# Reading mutations at a nanobody interface with PpsA

The starting design was a 120-residue nanobody (VHH) directed at phthiocerol synthesis polyketide synthase type I PpsA from Cyanophyceae. The target sequence may represent a single domain of that protein.

Target sequence: MSREKIEQWLTDRLASLLGVDREDIDLEKSIFTYGLDSSVALSLTGELEAMLGLELDPILFWEYPKISELSEYLVAELAQK

Starting nanobody: QVQLQESGGGLVQPGGSLRLSCAASGSLSSINIMGWYRQTPGNQRELVATITEGGGTKYADSLKGRFTISRENAENTVYLQMNSLKPEDTAIYYCKYWDLQQGVPPEGYWGQGTQVTVSS

A model of the two together, with the target as the first chain:
Amino acid sequence: MSREKIEQWLTDRLASLLGVDREDIDLEKSIFTYGLDSSVALSLTGELEAMLGLELDPILFWEYPKISELSEYLVAELAQK
Amino acid sequence: QVQLQESGGGLVQPGGSLRLSCAASGSLSSINIMGWYRQTPGNQRELVATITEGGGTKYADSLKGRFTISRENAENTVYLQMNSLKPEDTAIYYCKYWDLQQGVPPEGYWGQGTQVTVSS
Repeated sequence: MSREKIEQWLTDRLASLLGVDREDIDLEKSIFTYGLDSSVALSLTGELEAMLGLELDPILFWEYPKISELSEYLVAELAQK
Repeated sequence: QVQLQESGGGLVQPGGSLRLSCAASGSLSSINIMGWYRQTPGNQRELVATITEGGGTKYADSLKGRFTISRENAENTVYLQMNSLKPEDTAIYYCKYWDLQQGVPPEGYWGQGTQVTVSS
């Protein structure tokens, strides 16, 4: 799974949850500025675990709130798997 | 500072049930995750379940739906209902609290743990 595909997946999921176009999502902006709540962030962590086959910290999005930084972290974790 | 008080552990026969409780006090945040981890001797703590202040939950896959996490926000208390208990569920169960204020690094707090022993 490439960094680009992870960024695309996260962008699409965030846009869907917010009801906006994917072009409205900034990869360098904290996802919490869009008003997502903690339950949604926890649910997305579970979706990422299932998609990537990784065990991820429940607080993942608070550690990496920007899609760009989170995607970089996830591709690095996949490389160590 | 956050203090966590676990209760409800004990000795139970295989197939039995227990309910764990964890009450949080101190400087609590409006955005938080509470949960349960467990640990056997010689192993790292493993996630059992987590729940957000808004009620969103996440469970360890290995529990096969036998455990249910819930919370009472008015009392800042989280519960773990454990059904169909097996000897392999024997462990120290730890309450975990994450302070998730926007703009600061997350802070985590642990309880002292409560022993659950499942034996015939």

All structures and binding outcomes described here were computed, and none was measured. Residues are numbered sequentially along each chain, not by an antibody scheme.

The nanobody sat across a polar patch and a neighbouring hydrophobic one. In CDR2, E53 hydrogen-bonded to target S38, and the G56 backbone to target S39. T52 lay against target S38, S39 and L42 and also hydrogen-bonded to S39, while K58 rested on target L42 and formed a salt bridge with target E49.

On the hydrophobic side, T50 of CDR2 and framework L47 met target P58, and I33 of CDR1 met target W62. In CDR3, W98 lay on target I59, and L100 and P106 each touched both I59 and W62.

Each variant was made from the working design, meaning the best so far, and compared with it.

## L100Y

In silico, the L100Y variant's affinity fell far below that of the working design. Leucine had fitted against target I59 and W62, whereas the tyrosine variant could not be placed reliably. A larger, rigid ring with a polar hydroxyl probably suited this hydrophobic spot poorly.

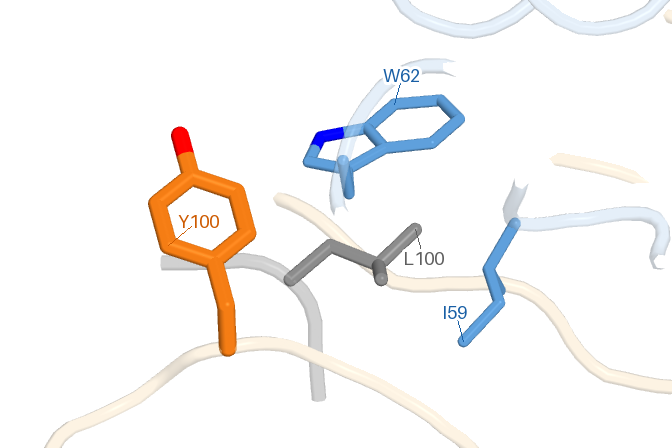
L100Y laid onto the earlier design's pose beside target I59 and W62, with the old side chain gray, the new one orange and target residues blue. In every panel, a dashed line is a polar contact in that particular model; the discussion ignores those that don't recur across predictions.

## E53H

After E53H, the predicted interface was much less stable. The CDR2 glutamate had hydrogen-bonded to target S38, and with histidine no dependable binding arrangement emerged. A carboxylate readily accepts a hydrogen bond from serine, and the ring may have been unable to reproduce that geometry.

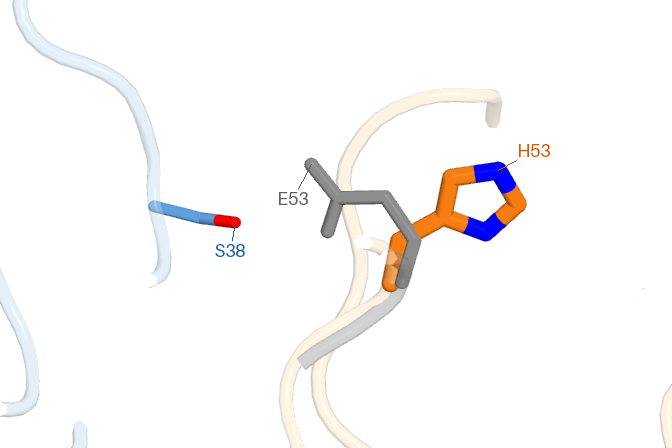
E53H laid onto the earlier design's pose near target S38.

## I33V+T50L

With I33V+T50L, predicted affinity worsened. The shorter V33 lost its hold on target W62, while L50 still met target P58. Binder P106 gained contact with target E63, but L47 left target P58 and T52 no longer rested against target S39. Lost hydrophobic coverage was a plausible cost, though neither mutation was tested alone.

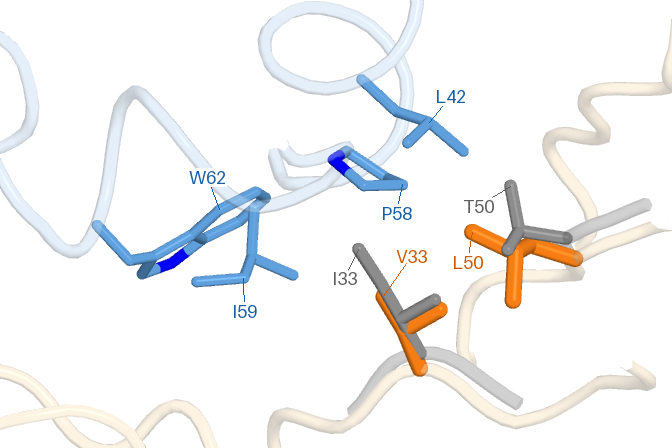
T50L and I33V with target L42, P58, I59 and W62.

## L28F+I33L

Following L28F+I33L, the binder was expected to bind less tightly. CDR1 position 28 made no lasting target contact with either side chain. L33 exchanged target W62 for L42 and P58, and binder L47 lost P58. Either this redistribution or an indirect effect of F28 could have been responsible.

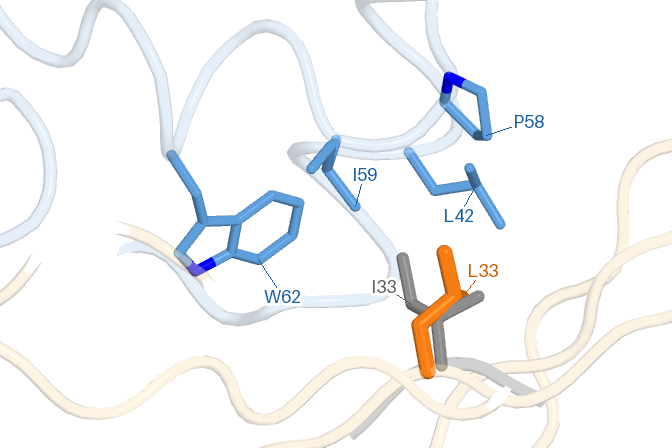
I33L with target L42, P58, I59 and W62.

## T50L+G54V+G56N+L100P

Computed affinity dropped steeply for T50L+G54V+G56N+L100P. The variant had no trustworthy placement, so no new contacts could be read. It replaced the threonine on target P58, two glycines beside target S39 and the leucine on target I59 and W62. Removing glycines and adding proline both restrict a backbone, so either loop may have changed shape.

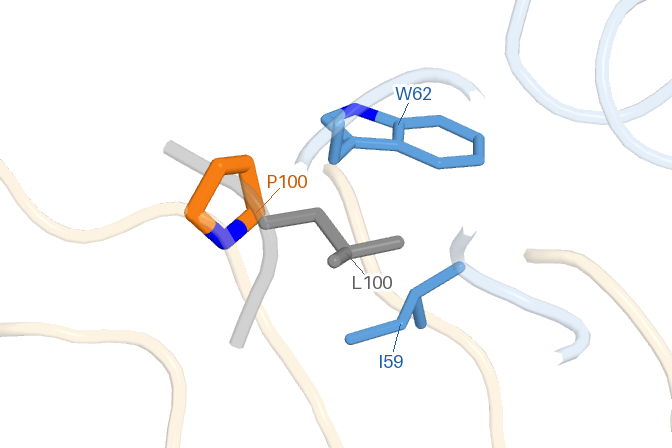
L100P laid onto the earlier design's pose beside target I59 and W62.

## T52N+Q102V

The modelled interface was far less stable after T52N+Q102V, and the binder's position became uncertain. Q102 in CDR3 had only grazed target F32 and T33. T52 was the likelier source of trouble, since it had combined a hydrogen bond to target S39 with close packing that included target L42. Asparagine is polar too, but lacks threonine's methyl group and branched shape.

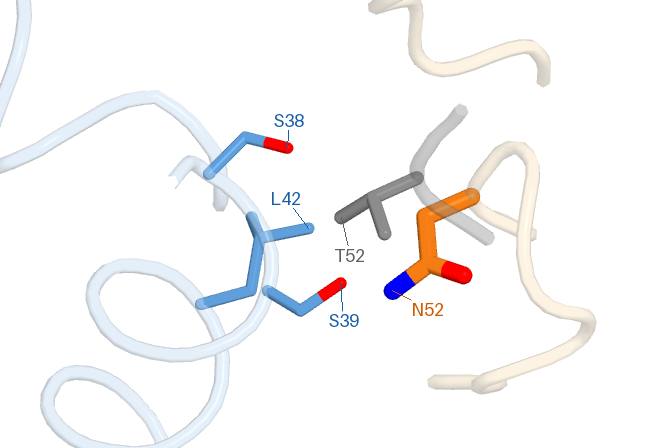
T52N with target S38, S39 and L42.

## L100I

For L100I, predicted affinity worsened. Isoleucine kept the contact with target W62 but lost target I59. The two side chains have the same size and similar hydrophobicity, so this single mutation suggested that shape mattered: branching nearer the backbone apparently prevented one residue from covering both partners.

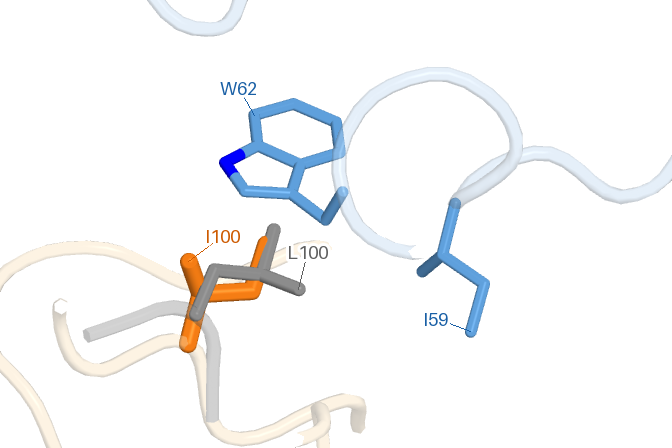
L100I with target I59 and W62.

## G56F+P106W

Following G56F+P106W, binding was predicted to be much weaker. No convincing complex emerged. The G56 backbone had bonded to target S39, and the compact P106 had sat against target I59 and W62. Large aromatic groups could have crowded either site or altered the loops that presented them.

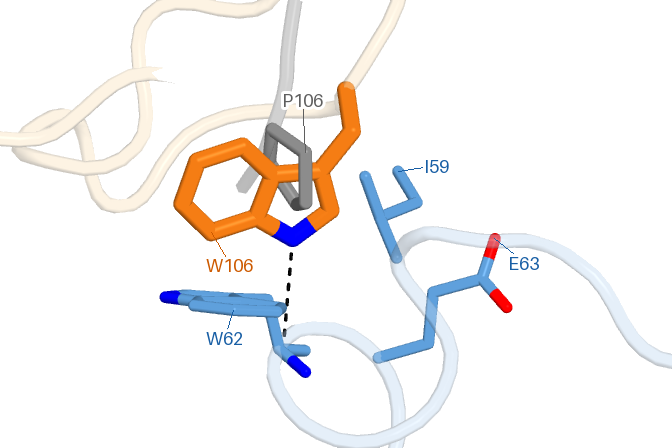
P106W with target I59, W62 and E63.

## E53D+G55E+K58N+G108S

In silico, E53D+G55E+K58N+G108S lost a great deal of affinity. Its placement was unresolved. The mutations shortened the acid bonded to target S38, added charge where glycine had skimmed target S39, and removed the lysine paired with target E49. G108 in CDR3 had made no persistent contact. Losing the salt bridge may have hurt, but its share could not be separated.

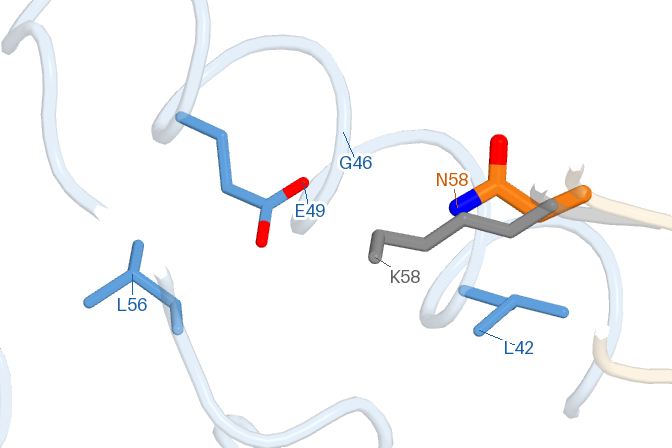
K58N with target L42, G46, E49 and L56.

## I33L+Q102E

After I33L+Q102E, the interface was predicted to be about as stable as before, and the working design was retained. L33 again traded target W62 for L42 and P58, while E102 only brushed target S30, F32 and T33. Binder T52 lost its packing against target S39. Leucine at 33 could therefore be accommodated, at least alongside E102.

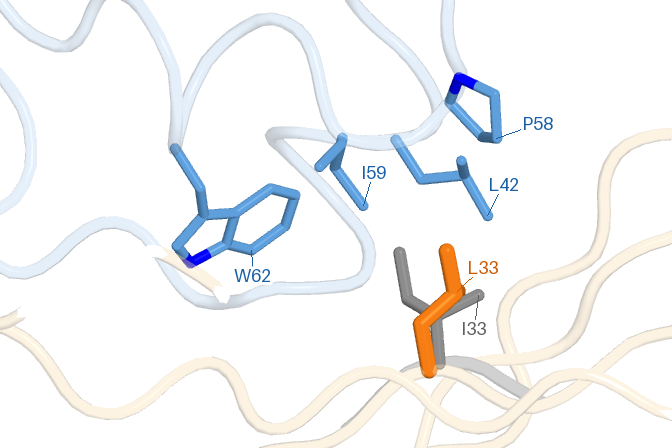
I33L with target L42, P58, I59 and W62.

## L100P+P106E

Predicted affinity worsened sharply with L100P+P106E. Both original residues had covered target I59 and W62, and without them the binder had no well-defined position. Proline shortened one side chain and constrained CDR3, while glutamate brought charge to a hydrophobic surface. Either could have undermined the fit.

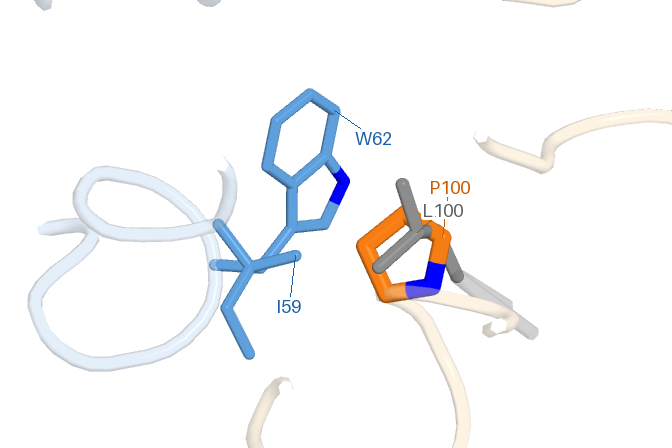
L100P laid onto the earlier design's pose near target I59 and W62.

## I33M+E53D+G54R+V104Q

Following I33M+E53D+G54R+V104Q, the binder was expected to bind more tightly, and this variant became the working design. Where isoleucine had reached only target W62, the longer, flexible M33 spanned L42, P58, I59 and W62. D53 preserved the hydrogen bond to target S38. R54 lay against target D37 and formed a salt bridge with it, while Q104 in CDR3, like the valine before it, made no lasting contact.

Elsewhere, binder T52 gained a hydrogen bond to target S38, W98 reached target P58, and Q102 settled against target F32. Methionine's broader coverage was an attractive explanation, but no mutation could be credited individually.

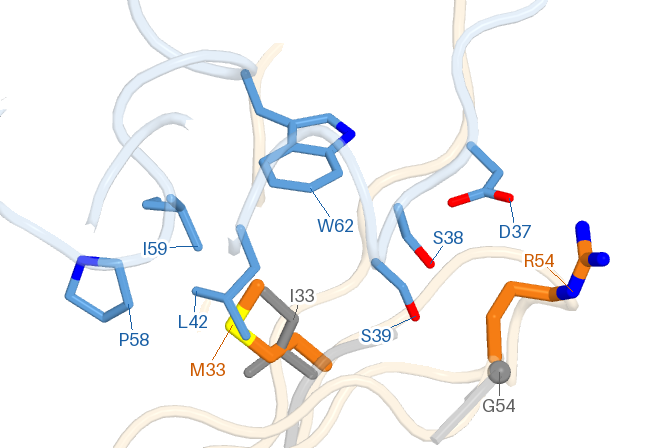
I33M and G54R with target D37, S38, S39, L42, P58, I59 and W62.

## T52V+G56W

The computed affinity of T52V+G56W was far below that of the new working design. The variant could not be positioned with any certainty. Valine resembles threonine in shape but lacks the hydroxyl for bonding to target S38 and S39. Tryptophan added considerable bulk where the glycine backbone had approached S39. Both changes plausibly disturbed the fit to these serines.

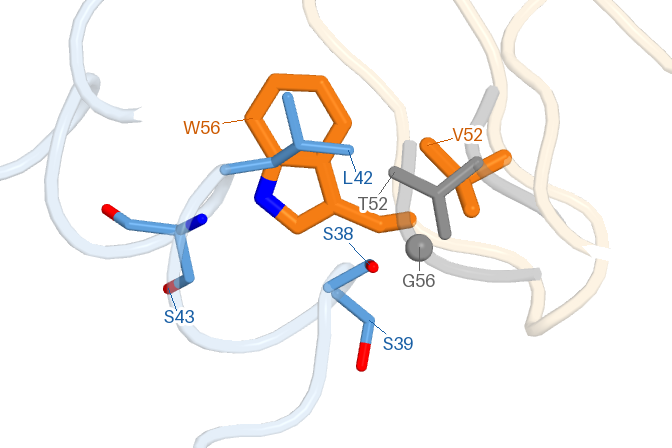
T52V and G56W with target S38, S39, L42 and S43.

## T52V+G55L+G56S+K58L

The predicted interface was much less stable after T52V+G55L+G56S+K58L. V52 lay against target S38, S39 and L42 without hydrogen bonds. L55 made no stable contact, and S56 touched target S39 but lacked glycine's backbone bond. L58 met target L42 and P58 but could not pair with E49.

Binder D53 also lost its bond to target S38, and R54 separated from target D37. Much of the packing survived, which suggested that it could not substitute for the polar network of CDR2.

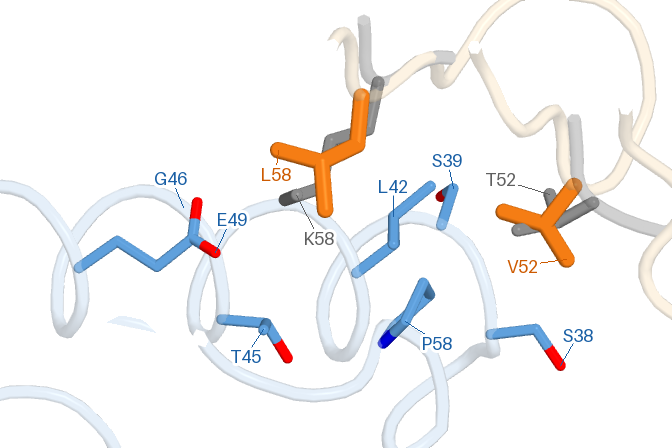
T52V and K58L with target S38, S39, L42, T45, G46, E49 and P58.

## Q102E+G108S

With Q102E+G108S, predicted affinity improved, and both mutations were carried into the working design. E102 touched target F32 more lightly than glutamine had, and position 108 still had no regular target contact. The contacts did not explain the gain.

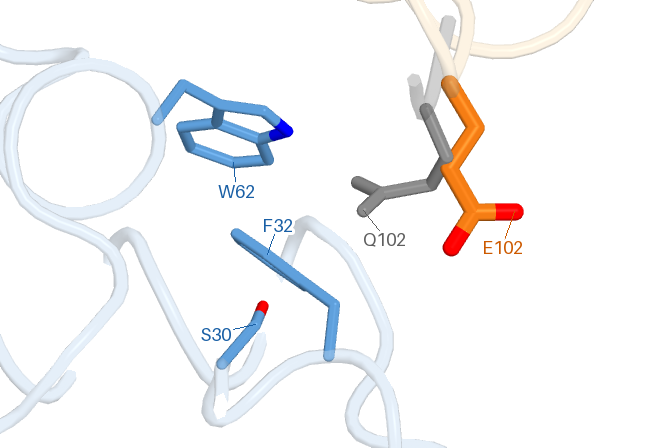
Q102E with target S30, F32 and W62.

## M33I+D53Y

Following M33I+D53Y, the binder was expected to bind far less tightly. Restoring isoleucine narrowed the contacts of position 33 to target W62 alone. Y53 leaned on target S38 without the aspartate's hydrogen bond. The result fitted a preference for methionine at 33 and an acid at 53, though their contributions were confounded.

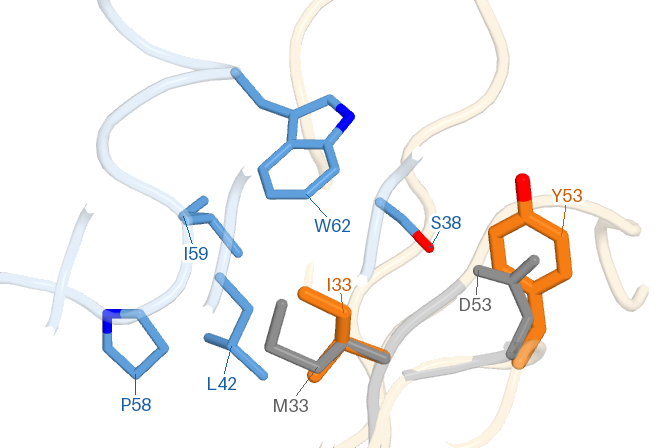
M33I and D53Y with target S38, L42, P58, I59 and W62.

## I31V+T50I+T57S+K58T

In silico, affinity declined with I31V+T50I+T57S+K58T. V31 and S57 remained at the margins of target W62 and L42, respectively, and I50 still met target P58. T58 kept target L42 but gave up the salt bridge to E49. Binder M33 also lost target W62, and L47 and W98 lost target P58. Even these mostly conservative mutations appeared to loosen both polar and hydrophobic contacts.

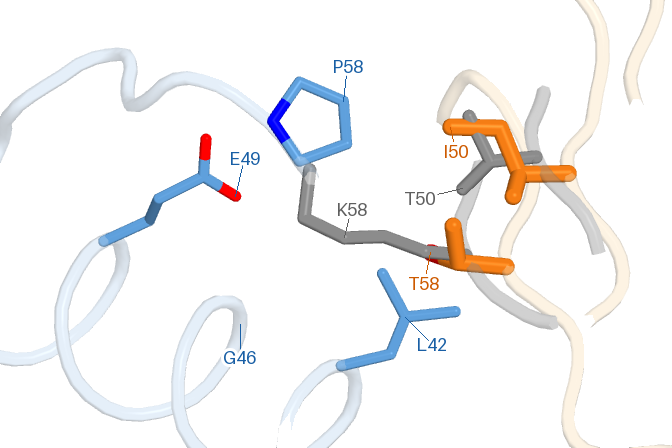
K58T and T50I with target L42, G46, E49 and P58.

## R54K+L100F

After R54K+L100F, the modelled interface was considerably less stable. K54 stayed against target D37 but formed no salt bridge. F100 retained target I59 and W62, yet binder M33 lost target P58 and P106 lost W62. The ring may have displaced its neighbours, consistent with the poor result for tyrosine, although the lysine could also have contributed.

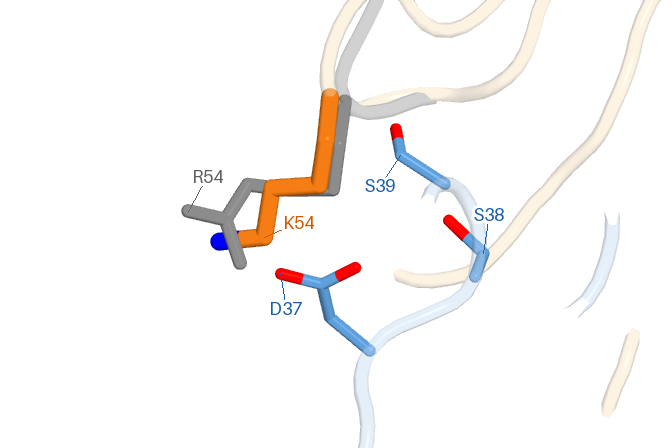
R54K with target D37, S38 and S39.

## R54D

With R54D, predicted affinity improved, and the variant became the working design. The mutation replaced the salt bridge to target D37 with a normally unfavourable pairing of like charges. However, D54 nestled against target S38 and S39 and hydrogen-bonded to both the side chain and backbone of S39. Binder T52 lost its hydrogen bonds to both serines, and L47 left target P58.

Because this was a single mutation, it showed that the predictions did not require the salt bridge. The short carboxylate's fit to S39 plausibly outweighed the repulsion and the lost contacts.

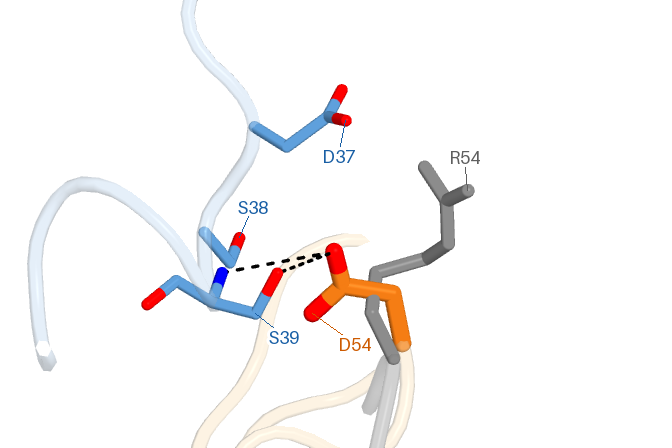
R54D with target D37, S38 and S39.

## The resulting design

The best design overall carried I33M+E53D+G54D+Q102E+V104Q+G108S relative to the start. Its predicted binding was far better than the starting design's, and its interface was modelled with confidence.

Final sequence: QVQLQESGGGLVQPGGSLRLSCAASGSLSSINMMGWYRQTPGNQRELVATITDDGGTKYADSLKGRFTISRENAENTVYLQMNSLKPEDTAIYYCKYWDLQEGQPPESYWGQGTQVTVSS

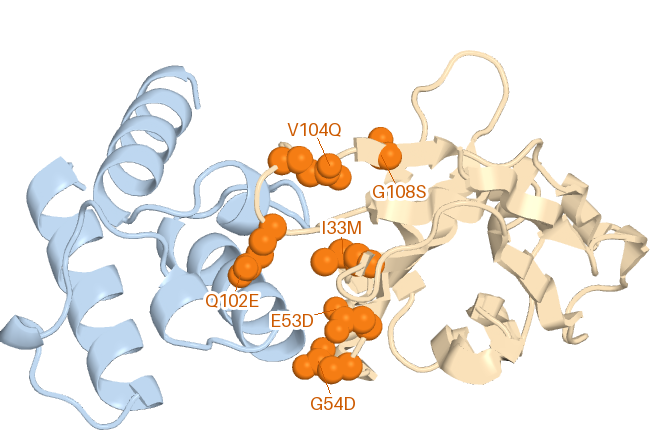
The whole final complex, with the target pale blue, the binder pale orange and side chains that differ from the start shown as orange spheres.

## What this target wants from a binder

On the hydrophobic surface formed by target L42, P58, I59 and W62, the predictions favor nonpolar side chains of the right shape. Binder M33 spanned this surface, supported by T50 on target P58, W98 on P58 and I59, and L100 and P106 on I59 and W62. The preference for leucine at 100 had the most direct support, since both tyrosine and isoleucine lowered predicted affinity on their own.

At target S38 and S39, the predictions favor compact hydrogen-bonding residues: an acid at binder position 53 and aspartate at 54, despite the nearby target D37. They also favor keeping T52 and G56, along with K58 for its contact with target L42 and salt bridge to E49, although these were only changed in combinations. E102, Q104 and S108 came with predicted gains but had no clear interface role.

The predictions argue against rings at binder positions 53 and 100 and, less directly, against bulk at 56 or 106, proline at 100, and exchanging the polar groups of CDR2 for purely hydrophobic ones.